The site on this DNA-binding helix-turn-helix protein from Leptospira posed a problem of mixed chemistry. Its mostly helical surface combined leucines and phenylalanines with tyrosines, a histidine, asparagines and basic side chains. A binder had to cover the oily groups closely while leaving the polar ones either a partner or access to water.

Target sequence: MNGSKLNHFLDSKGFIDEELRLPDFATDLGLTTHQASYYLNRYLNMSFTDFLQFHRINEVKNMIRINANYYLLNIALECGFNSASSFHRACVKYTGKSPRDLRQELFLNEDSSNTILQKPKIQSDS

Starting design, a helical minibinder of 72 residues: SEEERETEEEYLRVKRRMEEAEAEYPDSGELTFLLLAFVTEYQMGQTPEEKRAVIAQFAELLEEILERLRKQ

Computed backbone of the complex, before any changes:
Amino acid sequence: MNGSKLNHFLDSKGFIDEELRLPDFATDLGLTTHQASYYLNRYLNMSFTDFLQFHRINEVKNMIRINANYYLLNIALECGFNSASSFHRACVKYTGKSPRDLRQELFLNEDSSNTILQKPKIQSDS
Amino acid sequence: SEEERETEEEYLRVKRRMEEAEAEYPDSGELTFLLLAFVTEYQMGQTPEEKRAVIAQFAELLEEILERLRKQ
Repeated sequence: MNGSKLNHFLDSKGFIDEELRLPDFATDLGLTTHQASYYLNRYLNMSFTDFLQFHRINEVKNMIRINANYYLLNIALECGFNSASSFHRACVKYTGKSPRDLRQELFLNEDSSNTILQKPKIQSDS
Repeated sequence: SEEERETEEEYLRVKRRMEEAEAEYPDSGELTFLLLAFVTEYQMGQTPEEKRAVIAQFAELLEEILERLRKQ
């Protein structure tokens, strides 16, 4: 038995499924597709795509903090983005920064904890 | 700041009320969506003032939806 369906969606990171479509999302919430679209517009003033991209970008930020030396495109794919261009546009839209600049900003605030698969792009931080 | 802390505490109280409402009416997709929208809109707020406006707006929406559901 699940308490909040929203808590399950956000806690399970349902938004990272790149094949998630509005009808599936609506069904999970007990809504018709039309209702879900109406509520997205009414309460958030967002399309479904915008809604997903906002949460996916927040998850990208979390993953950068944990895996600072991973290639950014690999992080984006793990977070549900299907292309570098859509990732770049969403990143600029929701953070005001390119993916590279966002990573540099977040990395300067915290040290990397995972460097296994790639070399750091920046000088040592302290 | 104290203002940011107080705003976060108020946010969490309203969020908990929404979670409780969803548990009481688990078949209401509108309540589930309202909670989702609340979390999202709160995260978009840039200032405590904007965040408090979101809290107040969504607390009112919650009560309106609950009133309707209780009459059904």

All structures were computed rather than measured, as was every verdict on whether a mutation strengthened binding, weakened it or left it alone.

In the starting model, binder helix 2 supplied most of the interface. Its F33 and L36 lay against the target's leucines and aromatic rings, while its E30, T40 and Q43 formed hydrogen bonds to target Y43, H55 and N58, respectively. Binder helix 1 reached target S4 through E22, and helix 3 met target Y43 through L61.

## Variant 1: G29V

G29V, in binder helix 2, was predicted to weaken binding relative to the starting design. The glycine had only grazed target L29 and L31, and the valine variant could not be placed on the target with confidence. A branched side chain may have needed room that this close approach did not offer, although no reliable contacts were available to confirm that. The glycine was kept.

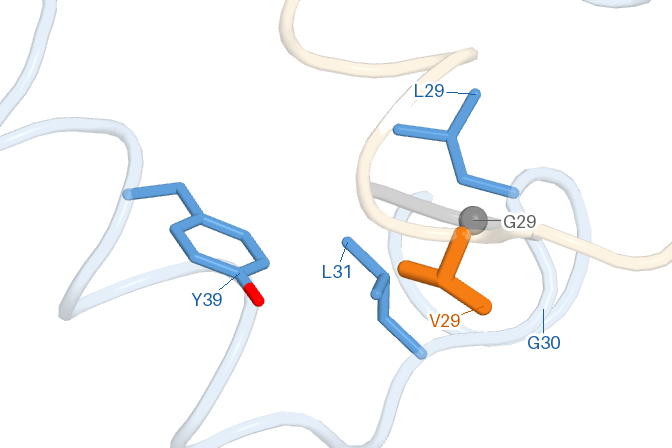
G29V laid onto the earlier design's pose near target L29, G30, L31 and Y39, with the old side chain gray, the new one orange and the target's residues blue. Throughout, dashed lines are the polar contacts of just the one model drawn; some don't hold up in repeat predictions, and the text doesn't count them.

## Variant 2: F33Q/L36Y

The calculation strongly disfavored F33Q/L36Y, both in helix 2. Binder F33 had rested against target F25, L29, Y39, L40, Y43 and L44, and binder L36 against target L6, L10, F25 and F51. No dependable pose emerged for the variant. Both mutations put polar groups where hydrocarbon had met a largely nonpolar surface, and tyrosine also added bulk. Either could have accounted for the loss, and neither was carried forward.

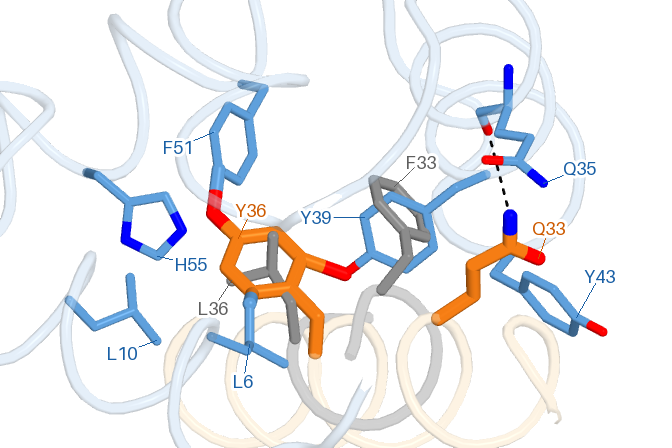
F33Q/L36Y with target L6, L10, Y39, Y43, F51 and H55.

## Variant 3: F33N/L61I

F33N/L61I was predicted to destabilize the complex severely. It replaced the broadly contacting ring of binder F33 with a short amide and reshaped binder L61, which had leaned on target Y43 from helix 3. The model gave no trustworthy bound arrangement. Loss of the ring seemed the likelier cause, since leucine to isoleucine preserves size and hydrophobicity, but the mutations were not tested separately. The starting design remained the best design so far.

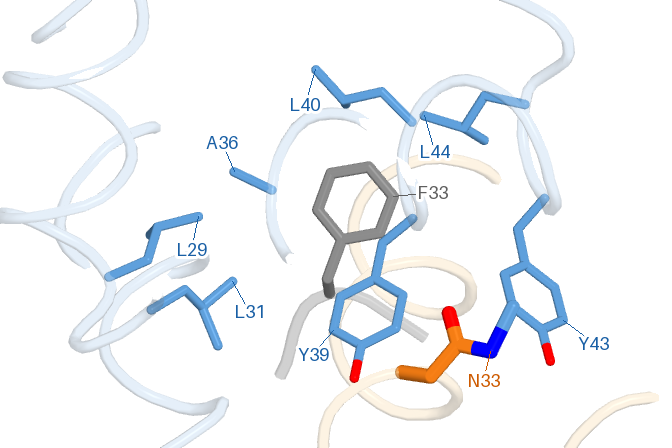
F33N among target L29, L31, Y39, L40, Y43 and L44.

## Variant 4: T40A

A large weakening of binding was predicted for T40A in helix 2. The threonine had touched target L44 and F54 and formed a hydrogen bond to target H55, while the alanine variant had no well-defined placement. Threonine offers both a methyl group and a hydroxyl in a small volume, which plausibly suited a spot where nonpolar side chains adjoined a histidine. Alanine gave up both groups, and the mutation was dropped.

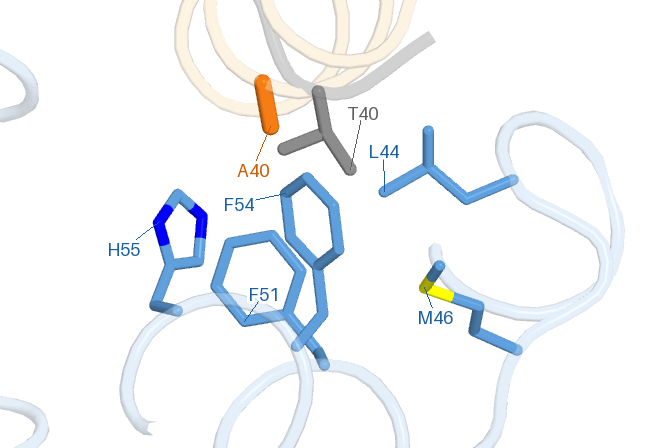
T40A beside target L44, M46, F51, F54 and H55.

## Variant 5: Q43M

Q43M, further along helix 2, was predicted to strengthen binding greatly. The glutamine had lain against target F54 and made a hydrogen bond to target N58. Methionine gave up that bond but packed along target F54, H55 and N58, while elsewhere binder T32 lost contact with target L29.

A flexible, nonpolar side chain probably covered these rings at a lower cost than an amide, which must shed water as it is buried. An interface hydrogen bond can be worth little when it merely replaces one to solvent. This variant became the best design so far.

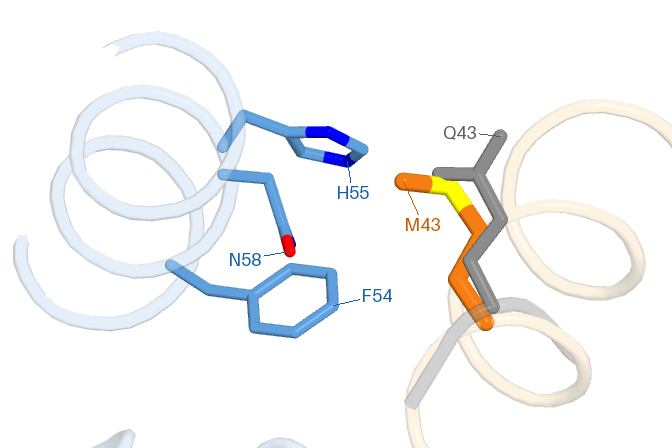
Q43M with target F54, H55 and N58, the old binder laid onto the new pose.

## Variant 6: E30S

Added to the Q43M design, E30S was heavily disfavored by the calculation. Binder E30, early in helix 2, had stretched along target Y39 and Y43 and formed a hydrogen bond to the latter. With serine, the binder's position became uncertain. Serine can also form hydrogen bonds, but it was probably too short to reach the tyrosine hydroxyl or cover the rings. The glutamate stayed.

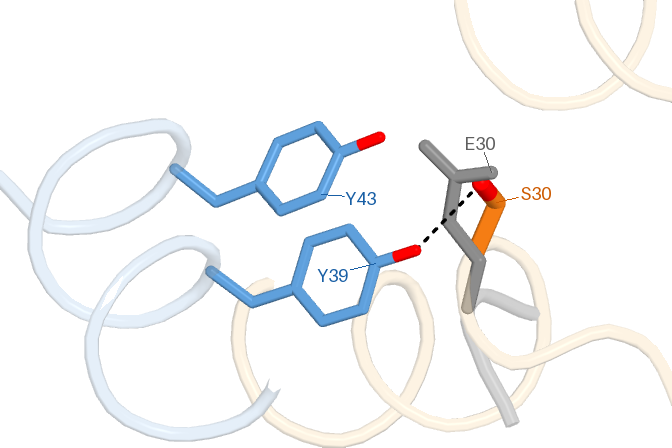
E30S next to target Y39 and Y43.

## Variant 7: T40I/E64D

T40I/E64D was predicted to destabilize the complex substantially. In the best design so far, binder T40 contacted target L44, F51 and F54 and hydrogen-bonded to H55. Isoleucine touched all of these but could not make the bond. In helix 3, binder E64 had only brushed target R42, and aspartate found no lasting contact.

The pose also shifted, separating binder F33 from target L44 and binder M43 from target F54. Together with T40A, this suggested that threonine's hydroxyl and size both mattered, though E64D may have contributed. The pair was set aside.

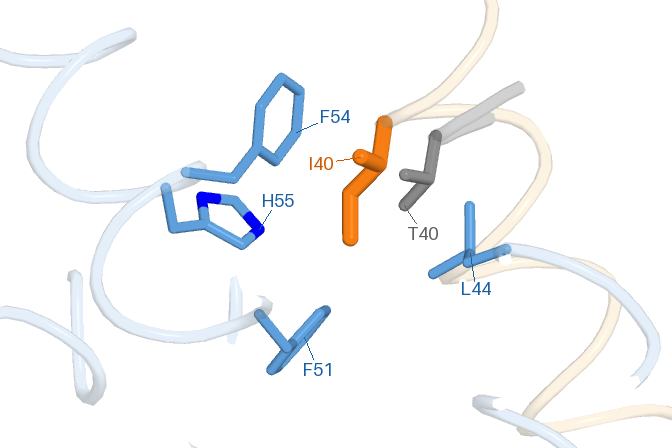
T40I with target L44, F51, F54 and H55.

## Variant 8: L34A/L35Y

The neighboring helix 2 mutations L34A/L35Y were predicted to weaken binding sharply. Tyrosine at binder position 35 kept the leucine's contact with target L6 and added packing and a hydrogen bond with target N7. Alanine at position 34, however, no longer reached target Y43, and binder F33 lost that ring too. The reduced cover over target Y43 may have outweighed the new bond, although a cost from the added tyrosine could not be excluded. Both leucines were retained.

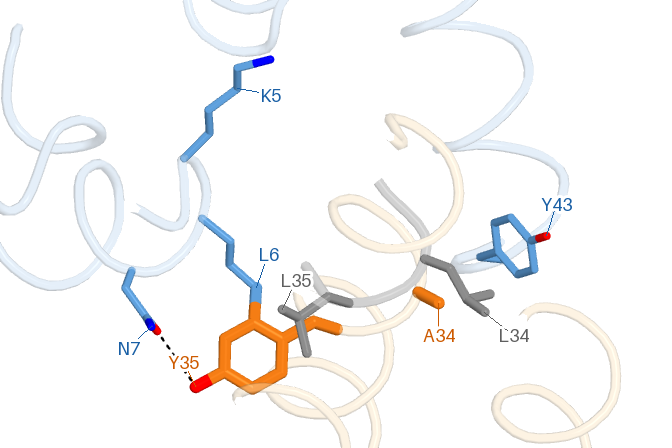
L34A/L35Y with target K5, L6, N7 and Y43.

## Variant 9: E41A

The calculation favored E41A in helix 2. The glutamate had pressed against target L44, which alanine scarcely reached. Binder E30 also stopped packing against target Y43, and binder F33 against target L29 and L44, so the contacts did not explain the gain. One possibility was that alanine avoided the cost of holding a carboxylate against a leucine. E41A/Q43M became the best design so far.

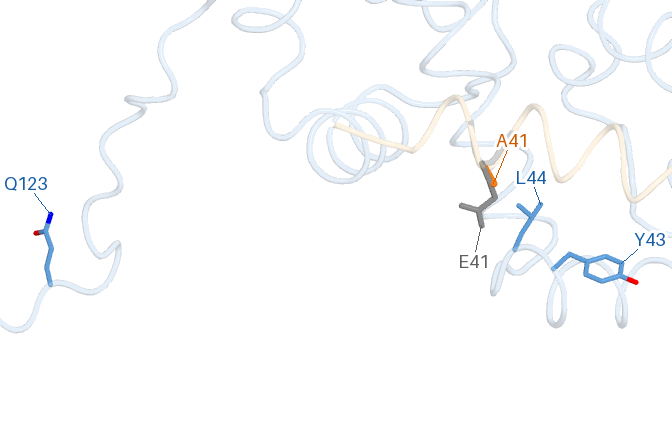
E41A near target Y43, L44 and Q123.

## Variant 10: F58E

F58E, in helix 3, was predicted to destabilize the complex greatly. Binder F58 had sat against target Y43, whereas glutamate made no persistent contact with the target. Binder L34 also came away from target Y43, although binder F33 regained target L29. The phenylalanine may have both covered the tyrosine and supported the packing of helix 2, roles that a charged side chain would fill poorly. The mutation was not kept.

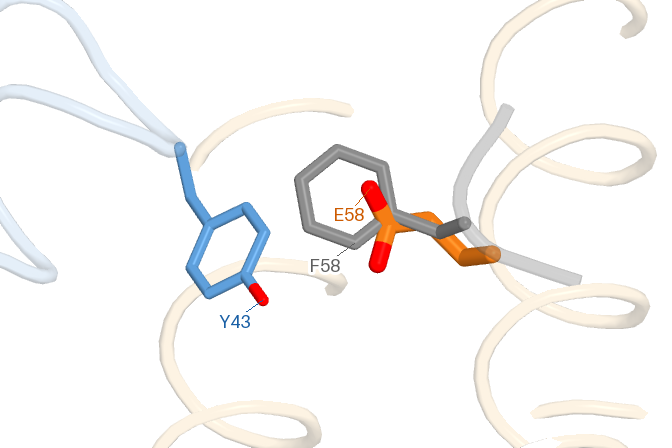
F58E beside target Y43.

## Variant 11: M44E

M44E left predicted binding essentially unchanged. Binder M44, late in helix 2, had touched target M46 and F54, and glutamate retained only F54. Meanwhile binder T40 picked up target M46, and binder F33 picked up target L29. These adjustments may have compensated, or the carboxylate may have stayed in water while the carbon atoms behind it met the ring. With no clear gain, the methionine stayed.

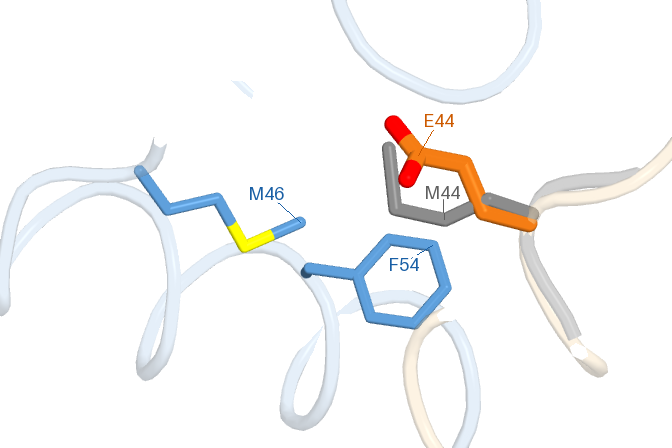
M44E with target M46 and F54.

## Variant 12: L36F

L36F was disfavored by the calculation. The binder's leucine had fitted among target L6, L10, F25 and F51. Phenylalanine kept these contacts except for L10, and binder F33 gained target L29. Because the position remained hydrophobic, the result pointed to shape: a larger, flat ring seemed to fit less well than a branched aliphatic chain. That reading was also compatible with the earlier variant containing L36Y, and the leucine was kept.

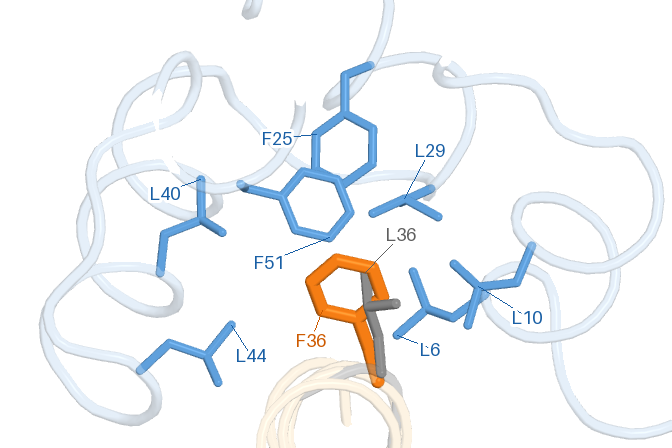
L36F among target L6, L10, F25, L29, L40, L44 and F51.

## Variant 13: L35Q/L61R

With L35Q/L61R, the predicted stability of the complex stayed about the same. Glutamine at binder position 35 still met target L6, and arginine at position 61 still met target Y43, though it brought a positive charge close to target R42. The carbon portions of these side chains may have stood in for the leucines, and any repulsion was either small or offset. Neither mutation was adopted.

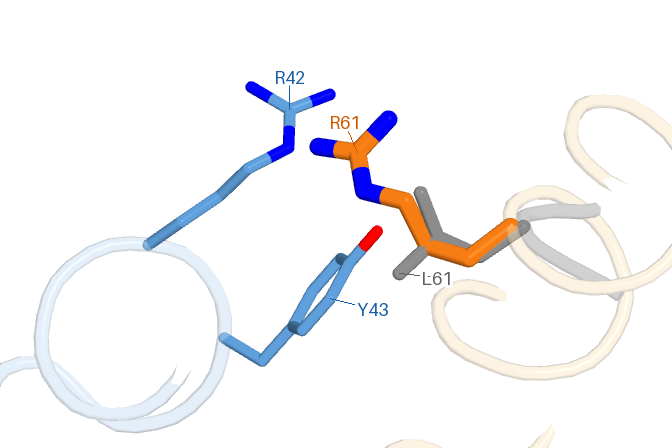
L61R near target R42 and Y43.

## Variant 14: Q57R/L61E

Q57R/L61E, both in helix 3, was predicted to strengthen binding. Binder Q57 had made no consistent target contact, but arginine formed hydrogen bonds to the backbone of target R42 and Y43 and lay against Y43. Glutamate at binder position 61 preserved the leucine's contact with target Y43 and added a salt bridge to target R42.

Both side chains appeared long enough to cover the tyrosine while bringing their charged tips to suitable partners, though their separate contributions were unknown. The pair joined E41A/Q43M in the best design so far.

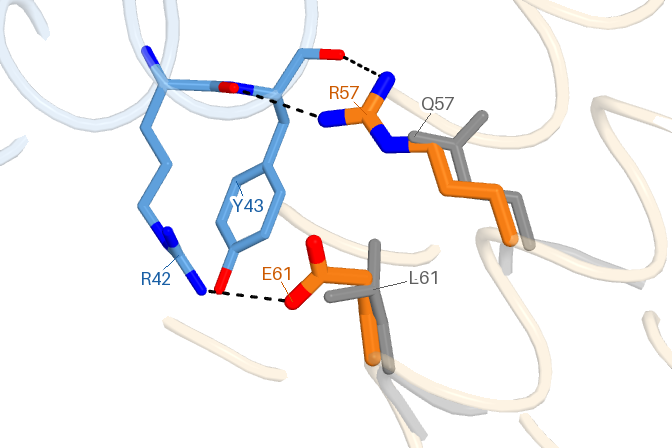
Q57R/L61E with target R42 and Y43.

## Variant 15: F33Y

F33Y was predicted to weaken binding by a wide margin. At this stage binder F33 contacted target F25, L31, Y39, L40 and Y43. Tyrosine lost target Y43, kept the rest and added target L29 and A36, while binder E22 gained a hydrogen bond to target S4. The tyrosine hydroxyl showed no hydrogen bond to the target, so burying it was a plausible cost. This agreed with the variants that had placed amides here, and phenylalanine was retained.

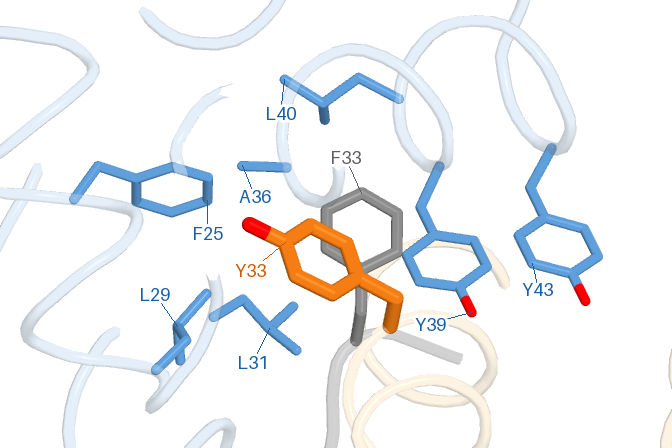
F33Y among target F25, L29, L31, A36, Y39, L40 and Y43.

## Variant 16: E30Y/E64D

The calculation disfavored E30Y/E64D. Tyrosine at binder position 30 kept the glutamate's contact with target Y39 and its hydrogen bond to target Y43, and also packed against Y43. Binder T32 regained target L29, and binder E61 formed a hydrogen bond to target Y43. Shortening binder E64 removed only a glancing contact with target R42.

These contacts did not account for the outcome. E64D had appeared in another disfavored variant but was never tested alone, so its part stayed unresolved. Neither mutation was carried forward.

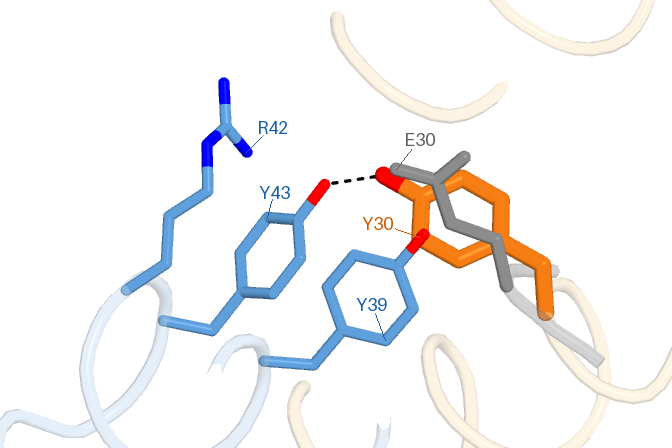
E30Y with target Y39, R42 and Y43.

## The final design and the target's preferences

The best design overall was variant 14, carrying E41A/Q43M/Q57R/L61E. It was predicted to bind far more strongly than the starting design, and its interface was modelled with confidence.

Final sequence: SEEERETEEEYLRVKRRMEEAEAEYPDSGELTFLLLAFVTAYMMGQTPEEKRAVIARFAEELEEILERLRKQ

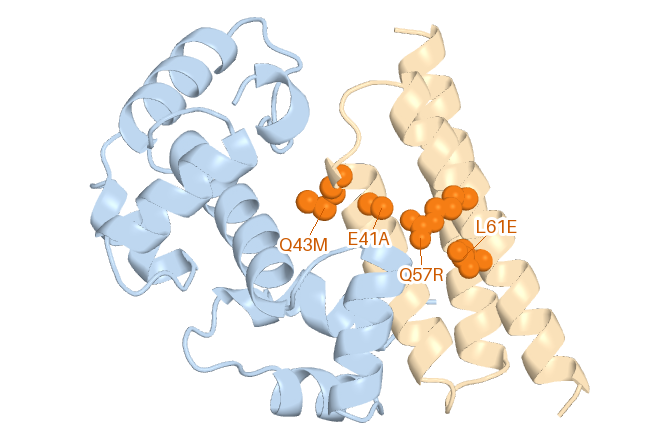
The whole final complex, with the target pale blue, the binder pale orange and the side chains of E41A/Q43M/Q57R/L61E as orange spheres.

The predictions favored a closely fitted, mostly nonpolar face on binder helix 2. It had phenylalanine at 33, leucine at 36, a threonine at 40 that hydrogen-bonded to target H55, and methionine at 43 across target F54, H55 and N58. Small residues were preferred beside it, glycine over valine at 29 and alanine over glutamate at 41.

They also favored surrounding target Y43, with binder E30 supplying a hydrogen bond and F58, probably helped by L34, supplying nonpolar cover. Binder R57 and E61, favored as a pair, extended that cover and engaged the nearby target backbone and the charge of target R42. Binder position 44 tolerated glutamate, and 35 tolerated glutamine in the one pairing tested.

The changes to avoid, by these predictions, were polar groups at binder position 33, aromatic bulk at 36, loss of the hydroxyl at 40, a short side chain at 30 and an acid in place of the ring at 58.